The target was the bacterial small ribosomal subunit protein bS6.

Target sequence: MQRMRFYEVTFIVDDQIGEESIKAEVKKIEDFIGNNGGKVEKTGSLGTRRFAYPIKKREHGYYSFIQFWADPPLLPSLESSLRLDEAILRYLIVAAPKKHSEEQNREESPETSEER

Starting nanobody, numbered sequentially along the chain: QVQLVESGGGLVQAGDSLRLSCAASGRPSDYSAMGWFRQALGKEREFVAVILLIFGLTYYTDSVKGRFTISRDNAKNTVYLQMNSLKPEDTAVYYCARGTWRSLWTFFETNGYRYWGQGTQVTVSS

Here is the predicted structure of the unmutated complex.
């Protein structure tokens, strides 16, 4: 796993498009990552939730996240794809913490070790 | 530079409601998480609630779900914690905190937040 880094994209899908179209949007993002050299680790959902305040004139939306490994150059491409997708109300991509397992909290980041 | 000032604490009876305010001196953040933590006597500071501003998303610790509501007023740079059906175990110093989005999980931990208020005491008697 050379130079790949761990990321998390959190995004809101317009839930007015219907459940099947929501599933298609999530899969579209997964496929984009996989087709561009990334590897999806986990996809999850917080379901449809009411916003604390309106977003793009909506009061609720479908929240999902994808945790994935990718080379950093994938990120601008993914961001461009999300920005152009009218069904995506908001998104944010962040570098995720290197802590994967909840039972294994003592690990240091491998990249902070010398050569490891 | 951000300063956070909590207010609205006090002594109330079990079953009462109380509304905490957190005023920020800097520009309110579209890019940040605003959280409430609490510290009971002799215990570590624990997560209560967070609002993730870019997403309008809220989270609560299990013991306060359905009773507490976090909200914000963009015009006044203020975040609120409405606390209903208060219980004696809610007695604590409540702290407002502000951090930058890093991942969904970092906002449950104190080290996800750079800026902290001085705290406001909430005491719930039976």
């Amino acid at each position: 796993m050379q130079r790949m880094r761990f990321y998390e994209v959190t995004f809101i899908v317009d839930d007015q498009i219907g459940e099947e179209s929501i599933k298609a949007e999530v899969k579209k993002i997964e496929d984009f990552i996989g087709n561009n050299g990334g590897k999806v680790e986990k996809t999850g959902s917080l379901g449809t939730r009411r916003f604390a305040y309106p977003i793009k004139k909506r009061e609720h939306g479908y929240y999902s996240f994808i945790q994935f490994w990718a080379d950093p150059p994938l990120l601008p491409s993914l961001e461009s794809s999300l920005r152009l997708d009218e069904a995506i109300l908001r998104y944010l991509i962040v570098a995720a913490p290197k802590k994967h397992s909840e039972e294994q909290n003592r690990e240091e980041s491998p990249e902070t070790s010398e050569e490891r | 530079q951000v300063q956070l000032v909590e207010s609205g604490g006090g002594l109330v009876q079990a079953g009462d409601s109380l509304r905490l305010s957190c005023a920020a001196s800097g520009r309110p953040s579209d890019y940040s998480a605003m959280g409430w933590f609490r510290q009971a006597l002799g215990k570590e500071r624990e997560f209560v609630a967070v609002i993730l501003l870019i997403f309008g998303l809220t989270y609560y610790t299990d013991s306060v779900k359905g009773r507490f509501t976090i909200s914000r007023d963009n015009a006044k740079n203020t975040v609120y914690l409405q606390m209903n059906s208060l219980k004696p175990e809610d007695t604590a110093v409540y702290y407002c905190a502000r951090g930058t989005w890093r991942s969904l999980w970092t906002f449950f931990e104190t080290n996800g937040y750079r800026y902290w208020g001085q705290g406001t005491q909430v005491t719930v008697s039976s």

Every structure here was computed, and every statement about binding is a prediction drawn from a modeled interface rather than a measurement.

The first variant changed the binder's F to M at position 55, L to V at 57 and S to A at 103, and was predicted to impair binding severely. In CDR2, F55 had rested against target T10, I12, Y63 and R90 through L92, and L57 against target L46, R49 and Y63. The variant could not be placed reliably, so disruption of that packing is only an inference. The starting design was kept.

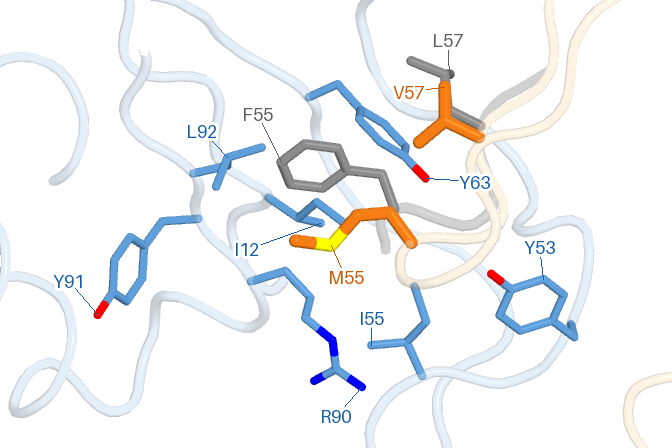
F to M at 55 and L to V at 57, laid onto the earlier pose near target I12, Y63 and L92, with old side chains gray, new ones orange and target residues blue. In every panel, a dashed line is a polar contact in that particular model; the text follows the consensus of the predictions, so the two can differ.

Replacing L with F at position 57 and R with D at 102 made binding much less likely, by the model. No dependable pose emerged. A rigid ring may have fitted poorly where leucine met target L46 and Y63, though the charge reversal in CDR3, where R102 had grazed target V94 and A95, could also have mattered.

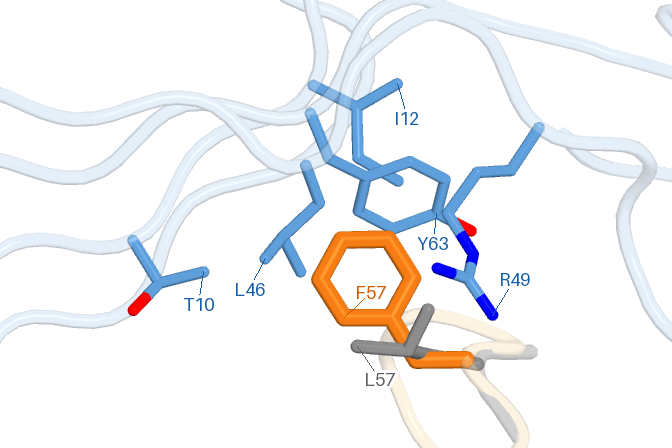
L to F at 57, on the earlier pose beside target L46, R49 and Y63.

A variant with L to S at position 57 and S to I at 103 scored far below the start. Its placement was uncertain. Serine offers little of leucine's greasy surface, while isoleucine added bulk where S103 had only brushed target E8, V94 and P97.

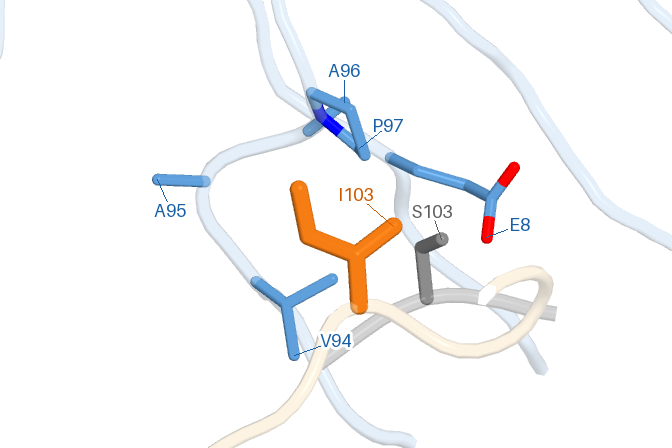
S to I at 103, on the earlier pose near target E8, V94 and P97.

Next came F to Y at position 55 with L to A at 57, predicted to diminish binding sharply. One replacement added a hydroxyl to a well-packed ring, and the other shortened the side chain that had reached target L46. Without a trustworthy pose, the cause stayed open.

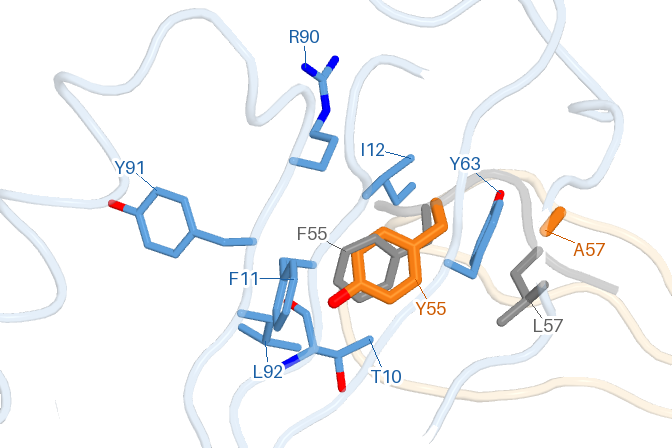
F to Y at 55 and L to A at 57, with target T10, I12, Y63 and L92.

Changing I to F at position 54, F to Q at 55 and R to K at 102 was predicted to be strongly deleterious. Binder I54 and R102 had made only glancing contact, so polar glutamine facing target I12 and L92 is a reasonable suspect, although no reliable complex confirmed it.

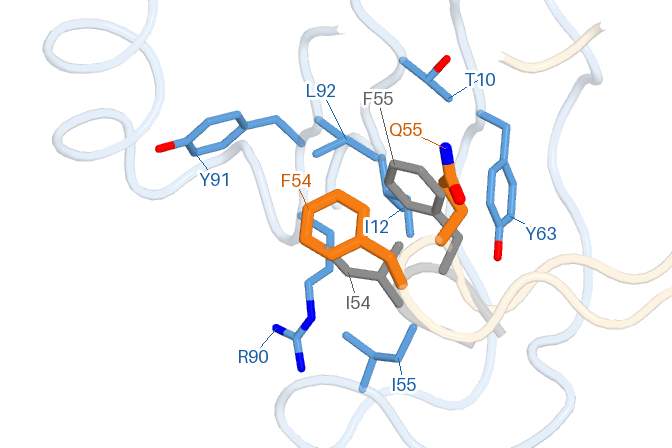
F to Q at 55 and I to F at 54, on the earlier pose near target I12, I55 and L92.

The combination of F to L at position 55, G to A at 56 and W to Y at 101 was predicted to improve binding, and became the best design so far. In a shifted pose, L55 still met target T10 and L92 and kept its backbone hydrogen bond to target Y63. A56 preserved the backbone pairing with target A52 and, with its added methyl group, now packed against target F51, Y53 and I55.

Y101 traded tryptophan's contacts with target T10, L92 and V94 for a hydrogen bond to target E8 and packing along target P110 to T112. Any of the three replacements could have supplied the gain.

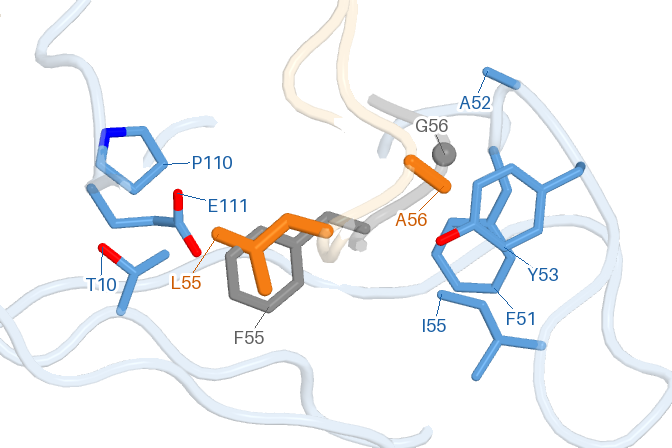
F to L at 55 and G to A at 56, with target T10, F51, A52, Y53 and I55.

On that background, L to I at position 104 and W to L at 105 were predicted to boost binding, and both were carried forward. L104 had been lying against target S109, with W105 skimming target H100, E103 and Q104. The pose moved again, and both new side chains settled against target F65, while the backbone of I104 and neighboring binder S103 hydrogen-bonded to target E8. Compact aliphatic groups may have let CDR3 sit closer to the target's strands.

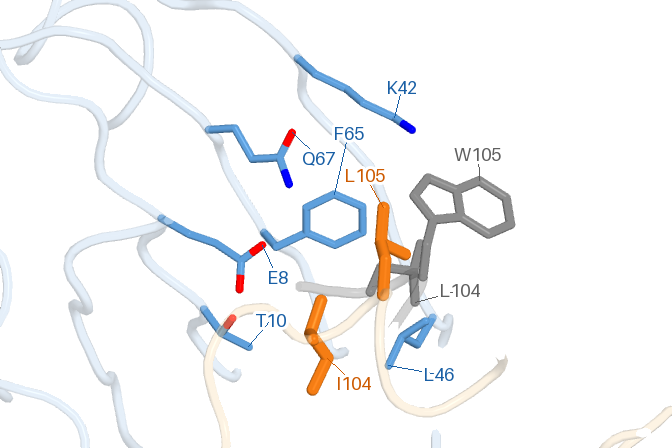
L to I at 104 and W to L at 105, with the old binder laid onto the new pose near target E8 and F65.

With Y to N at position 31, L to Y at 55 and Y to R at 113, the next variant scored far below the best design so far. Y55 reached target I12 and hydrogen-bonded to the backbone of target T10 and L92. However, position 31 loosened its contact with target L92, and binder T58 and Y59 lost their hold on target R49. Local gains seem to have come at a cost elsewhere.

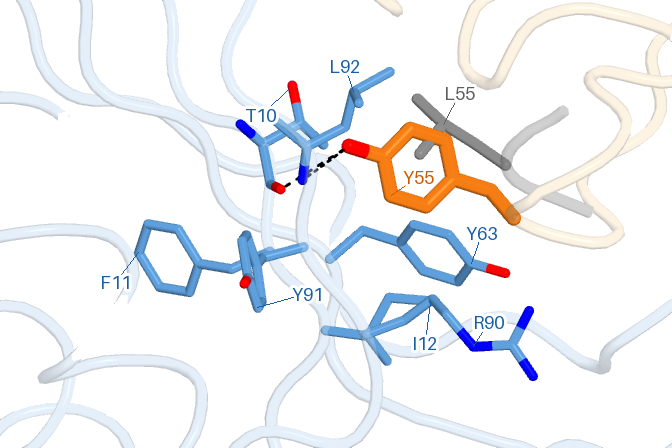
L to Y at 55, among target T10, I12, Y63 and L92.

Binding became much less likely, by the model, after Y to G at position 31, L to Y at 57 and Y to F at 101. In the best design so far, Y101 hydrogen-bonded to target E8 and T10, which phenylalanine's side chain cannot do, and Y31 leaned on target L92. Those losses are plausible causes, as is crowding at 57, but the pose was unresolved.

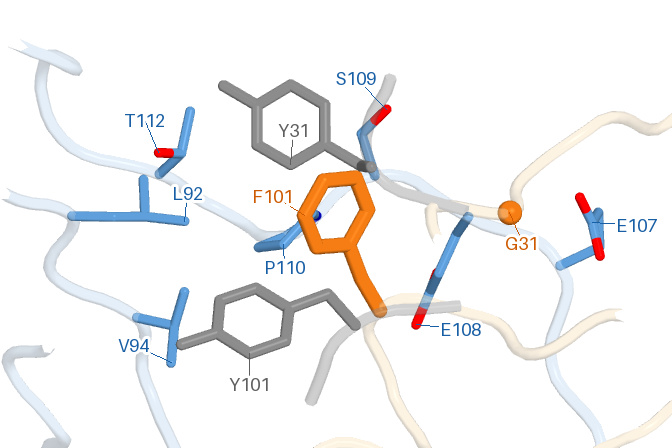
Y to F at 101 and Y to G at 31, on the earlier pose near target L92 and V94.

Replacing R with T at position 98, L with F at 105 and F with L at 108 was predicted to be deleterious, though less drastically. F105 retained target F65 and added target Q67, whereas L108 lost the contact its aromatic predecessor had made with target L46. Position 98 made no steady contact in either form, so any effect there was probably indirect.

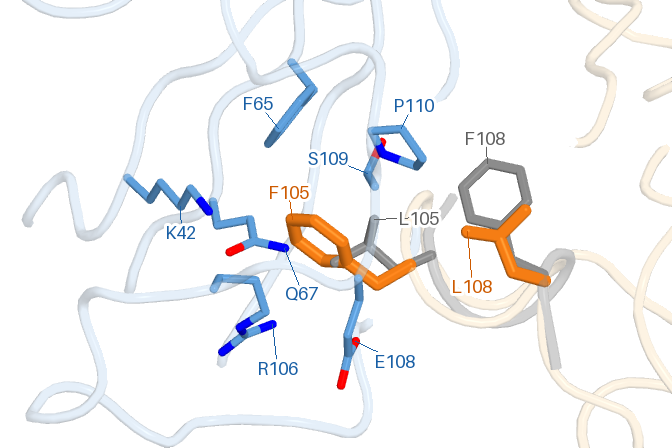
L to F at 105 and F to L at 108, with the old binder on the new pose near target F65 and Q67.

The pair L to W at position 55 and R to L at 102 was predicted to impair binding greatly. Tryptophan spread onto target F11, I12 and Y91, and L102 removed a positive charge near target R106. Yet the pose shifted and binder L57 left target L46, suggesting that the large ring was accommodated at its neighbor's expense.

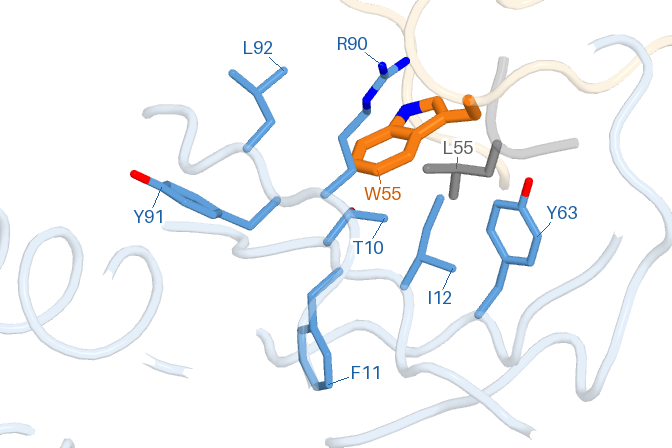
L to W at 55, with target T10, F11, I12 and Y91.

A variant carrying L to G at position 57, T to I at 100 and T to V at 106 scored far below the best design so far. G57 made a backbone hydrogen bond to target Y63 but had no side chain to pack against that ring or target L46. Both threonines had been peripheral, which points toward the missing leucine.

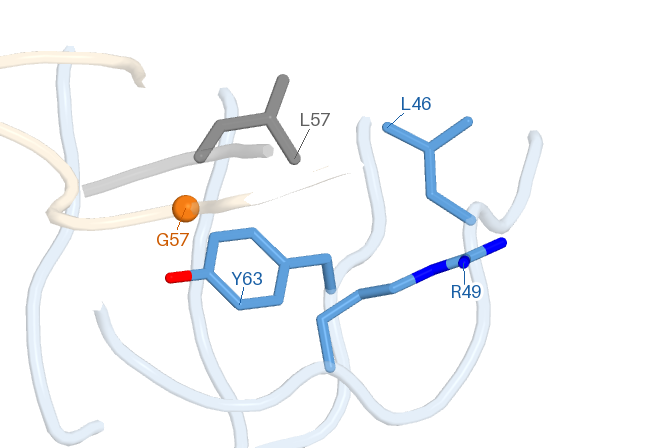
L to G at 57, beside target L46, R49 and Y63.

Changing L to P at position 53 and L to R at 57 was predicted to diminish binding steeply. L53 had packed against target Y53 and hydrogen-bonded to it through the backbone. Proline may have distorted that backbone, and arginine brought charge to a largely hydrophobic contact, but the model offered no firm placement.

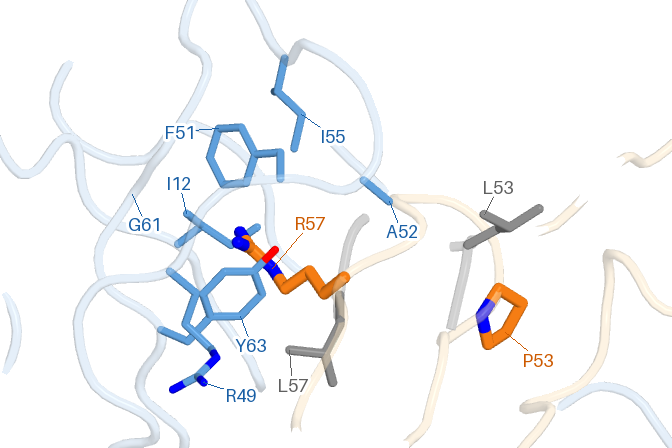
L to R at 57 and L to P at 53, on the earlier pose near target R49, F51 and Y63.

Together, A to G at position 56, I to L at 104 and F to E at 108 were predicted to be strongly deleterious. Glycine kept the backbone bond to target A52 but surrendered the packing against target F51, Y53 and I55. E108 lost target L46, while L104 picked it up and still engaged target E8 and F65. The missing methyl and ring look the likelier causes.

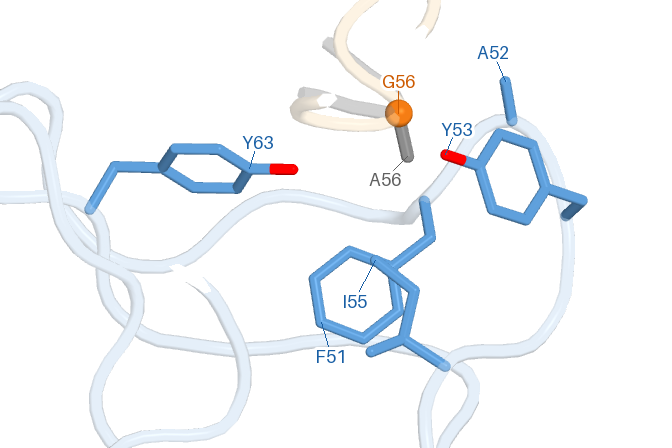
A to G at 56, with target F51, A52, Y53 and I55.

The variant with T to N at position 58, I to N at 104 and L to R at 105 was far less likely to bind, by the model. N58 retained the backbone bond to target R49. Both polar CDR3 replacements, however, left target F65, and the hydrogen bonds from binder positions 103 and 104 to target E8 disappeared. Hydrophobic packing may be what held those bonds in place.

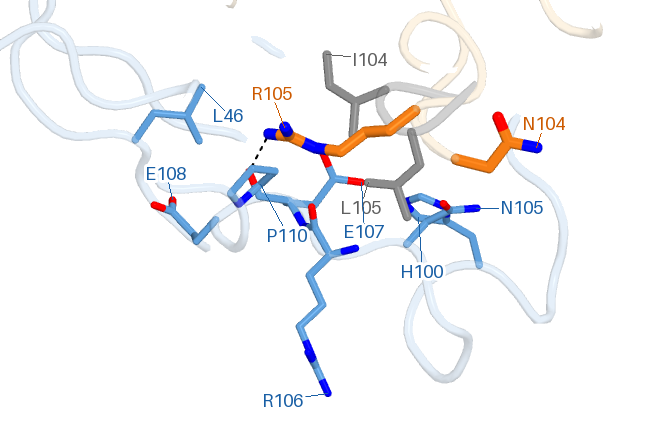
I to N at 104 and L to R at 105, with the old binder on the new pose near target L46 and N105.

Another variant combined I to V at position 51, L to Y at 55 and Y to L at 113, and scored far below the best design so far. Binder positions 51 and 113 had little or no contact before or after. Y55 stayed against target T10 and L92, but binder T58 and Y59 again let go of target R49, hinting that tyrosine displaced the loop.

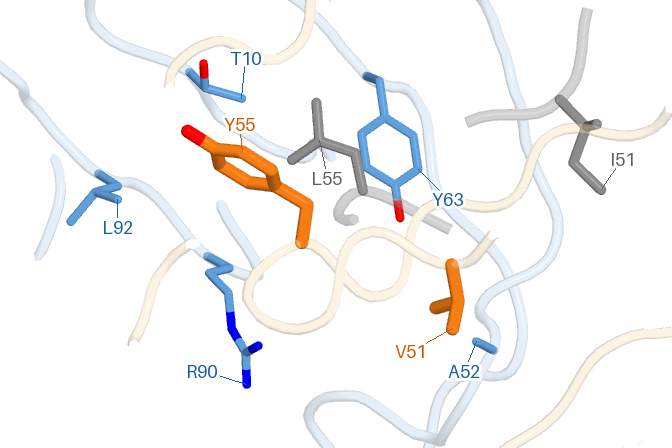
L to Y at 55 and I to V at 51, with target T10, A52 and L92.

Replacing S with Y at position 29, L with S at 55 and R with S at 114 was predicted to impair binding severely. Of the original three, only L55 had steadily touched the target, at T10, R90 and L92. Serine was probably too small and polar to stand in, though no credible pose was available to check.

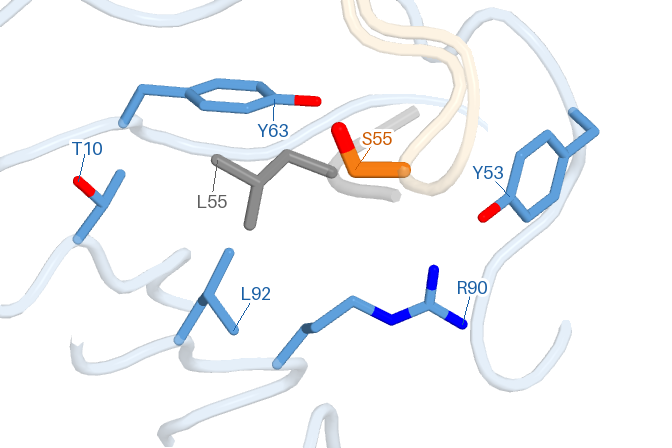
L to S at 55, on the earlier pose near target T10, R90 and L92.

The best design overall scored far above the start. It carried F to L at position 55, G to A at 56, W to Y at 101, L to I at 104 and W to L at 105.

Final sequence: QVQLVESGGGLVQAGDSLRLSCAASGRPSDYSAMGWFRQALGKEREFVAVILLILALTYYTDSVKGRFTISRDNAKNTVYLQMNSLKPEDTAVYYCARGTYRSILTFFETNGYRYWGQGTQVTVSS

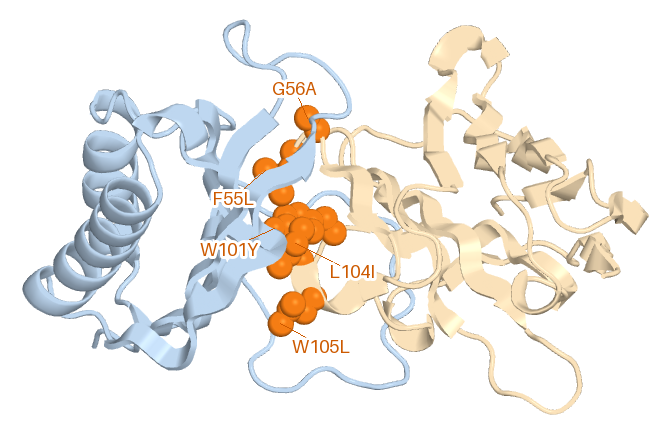
The final complex, with the target pale blue, the binder pale orange and side chains that differ from the start as orange spheres.

For this target, the predictions favor modest hydrophobic side chains on a CDR2 anchored by backbone hydrogen bonds. That means leucine at 55 against target T10, R90 and L92, alanine at 56 against target F51, Y53 and I55, and leucine at 57 against target L46 and Y63, with binder T58 and Y59 holding target R49. In CDR3, they favor tyrosine at 101 and serine at 103 to hydrogen-bond with target E8, isoleucine at 104 and leucine at 105 to cover target F65, and phenylalanine at 108 to reach target L46.

Because replacements always came in groups, each preference is an inference. The predictions argue against giving up leucine at 57, putting polar or larger side chains at 55, and introducing polar or charged residues at 104, 105 or 108. Extra contacts at one position were a poor trade when its neighbors lost theirs.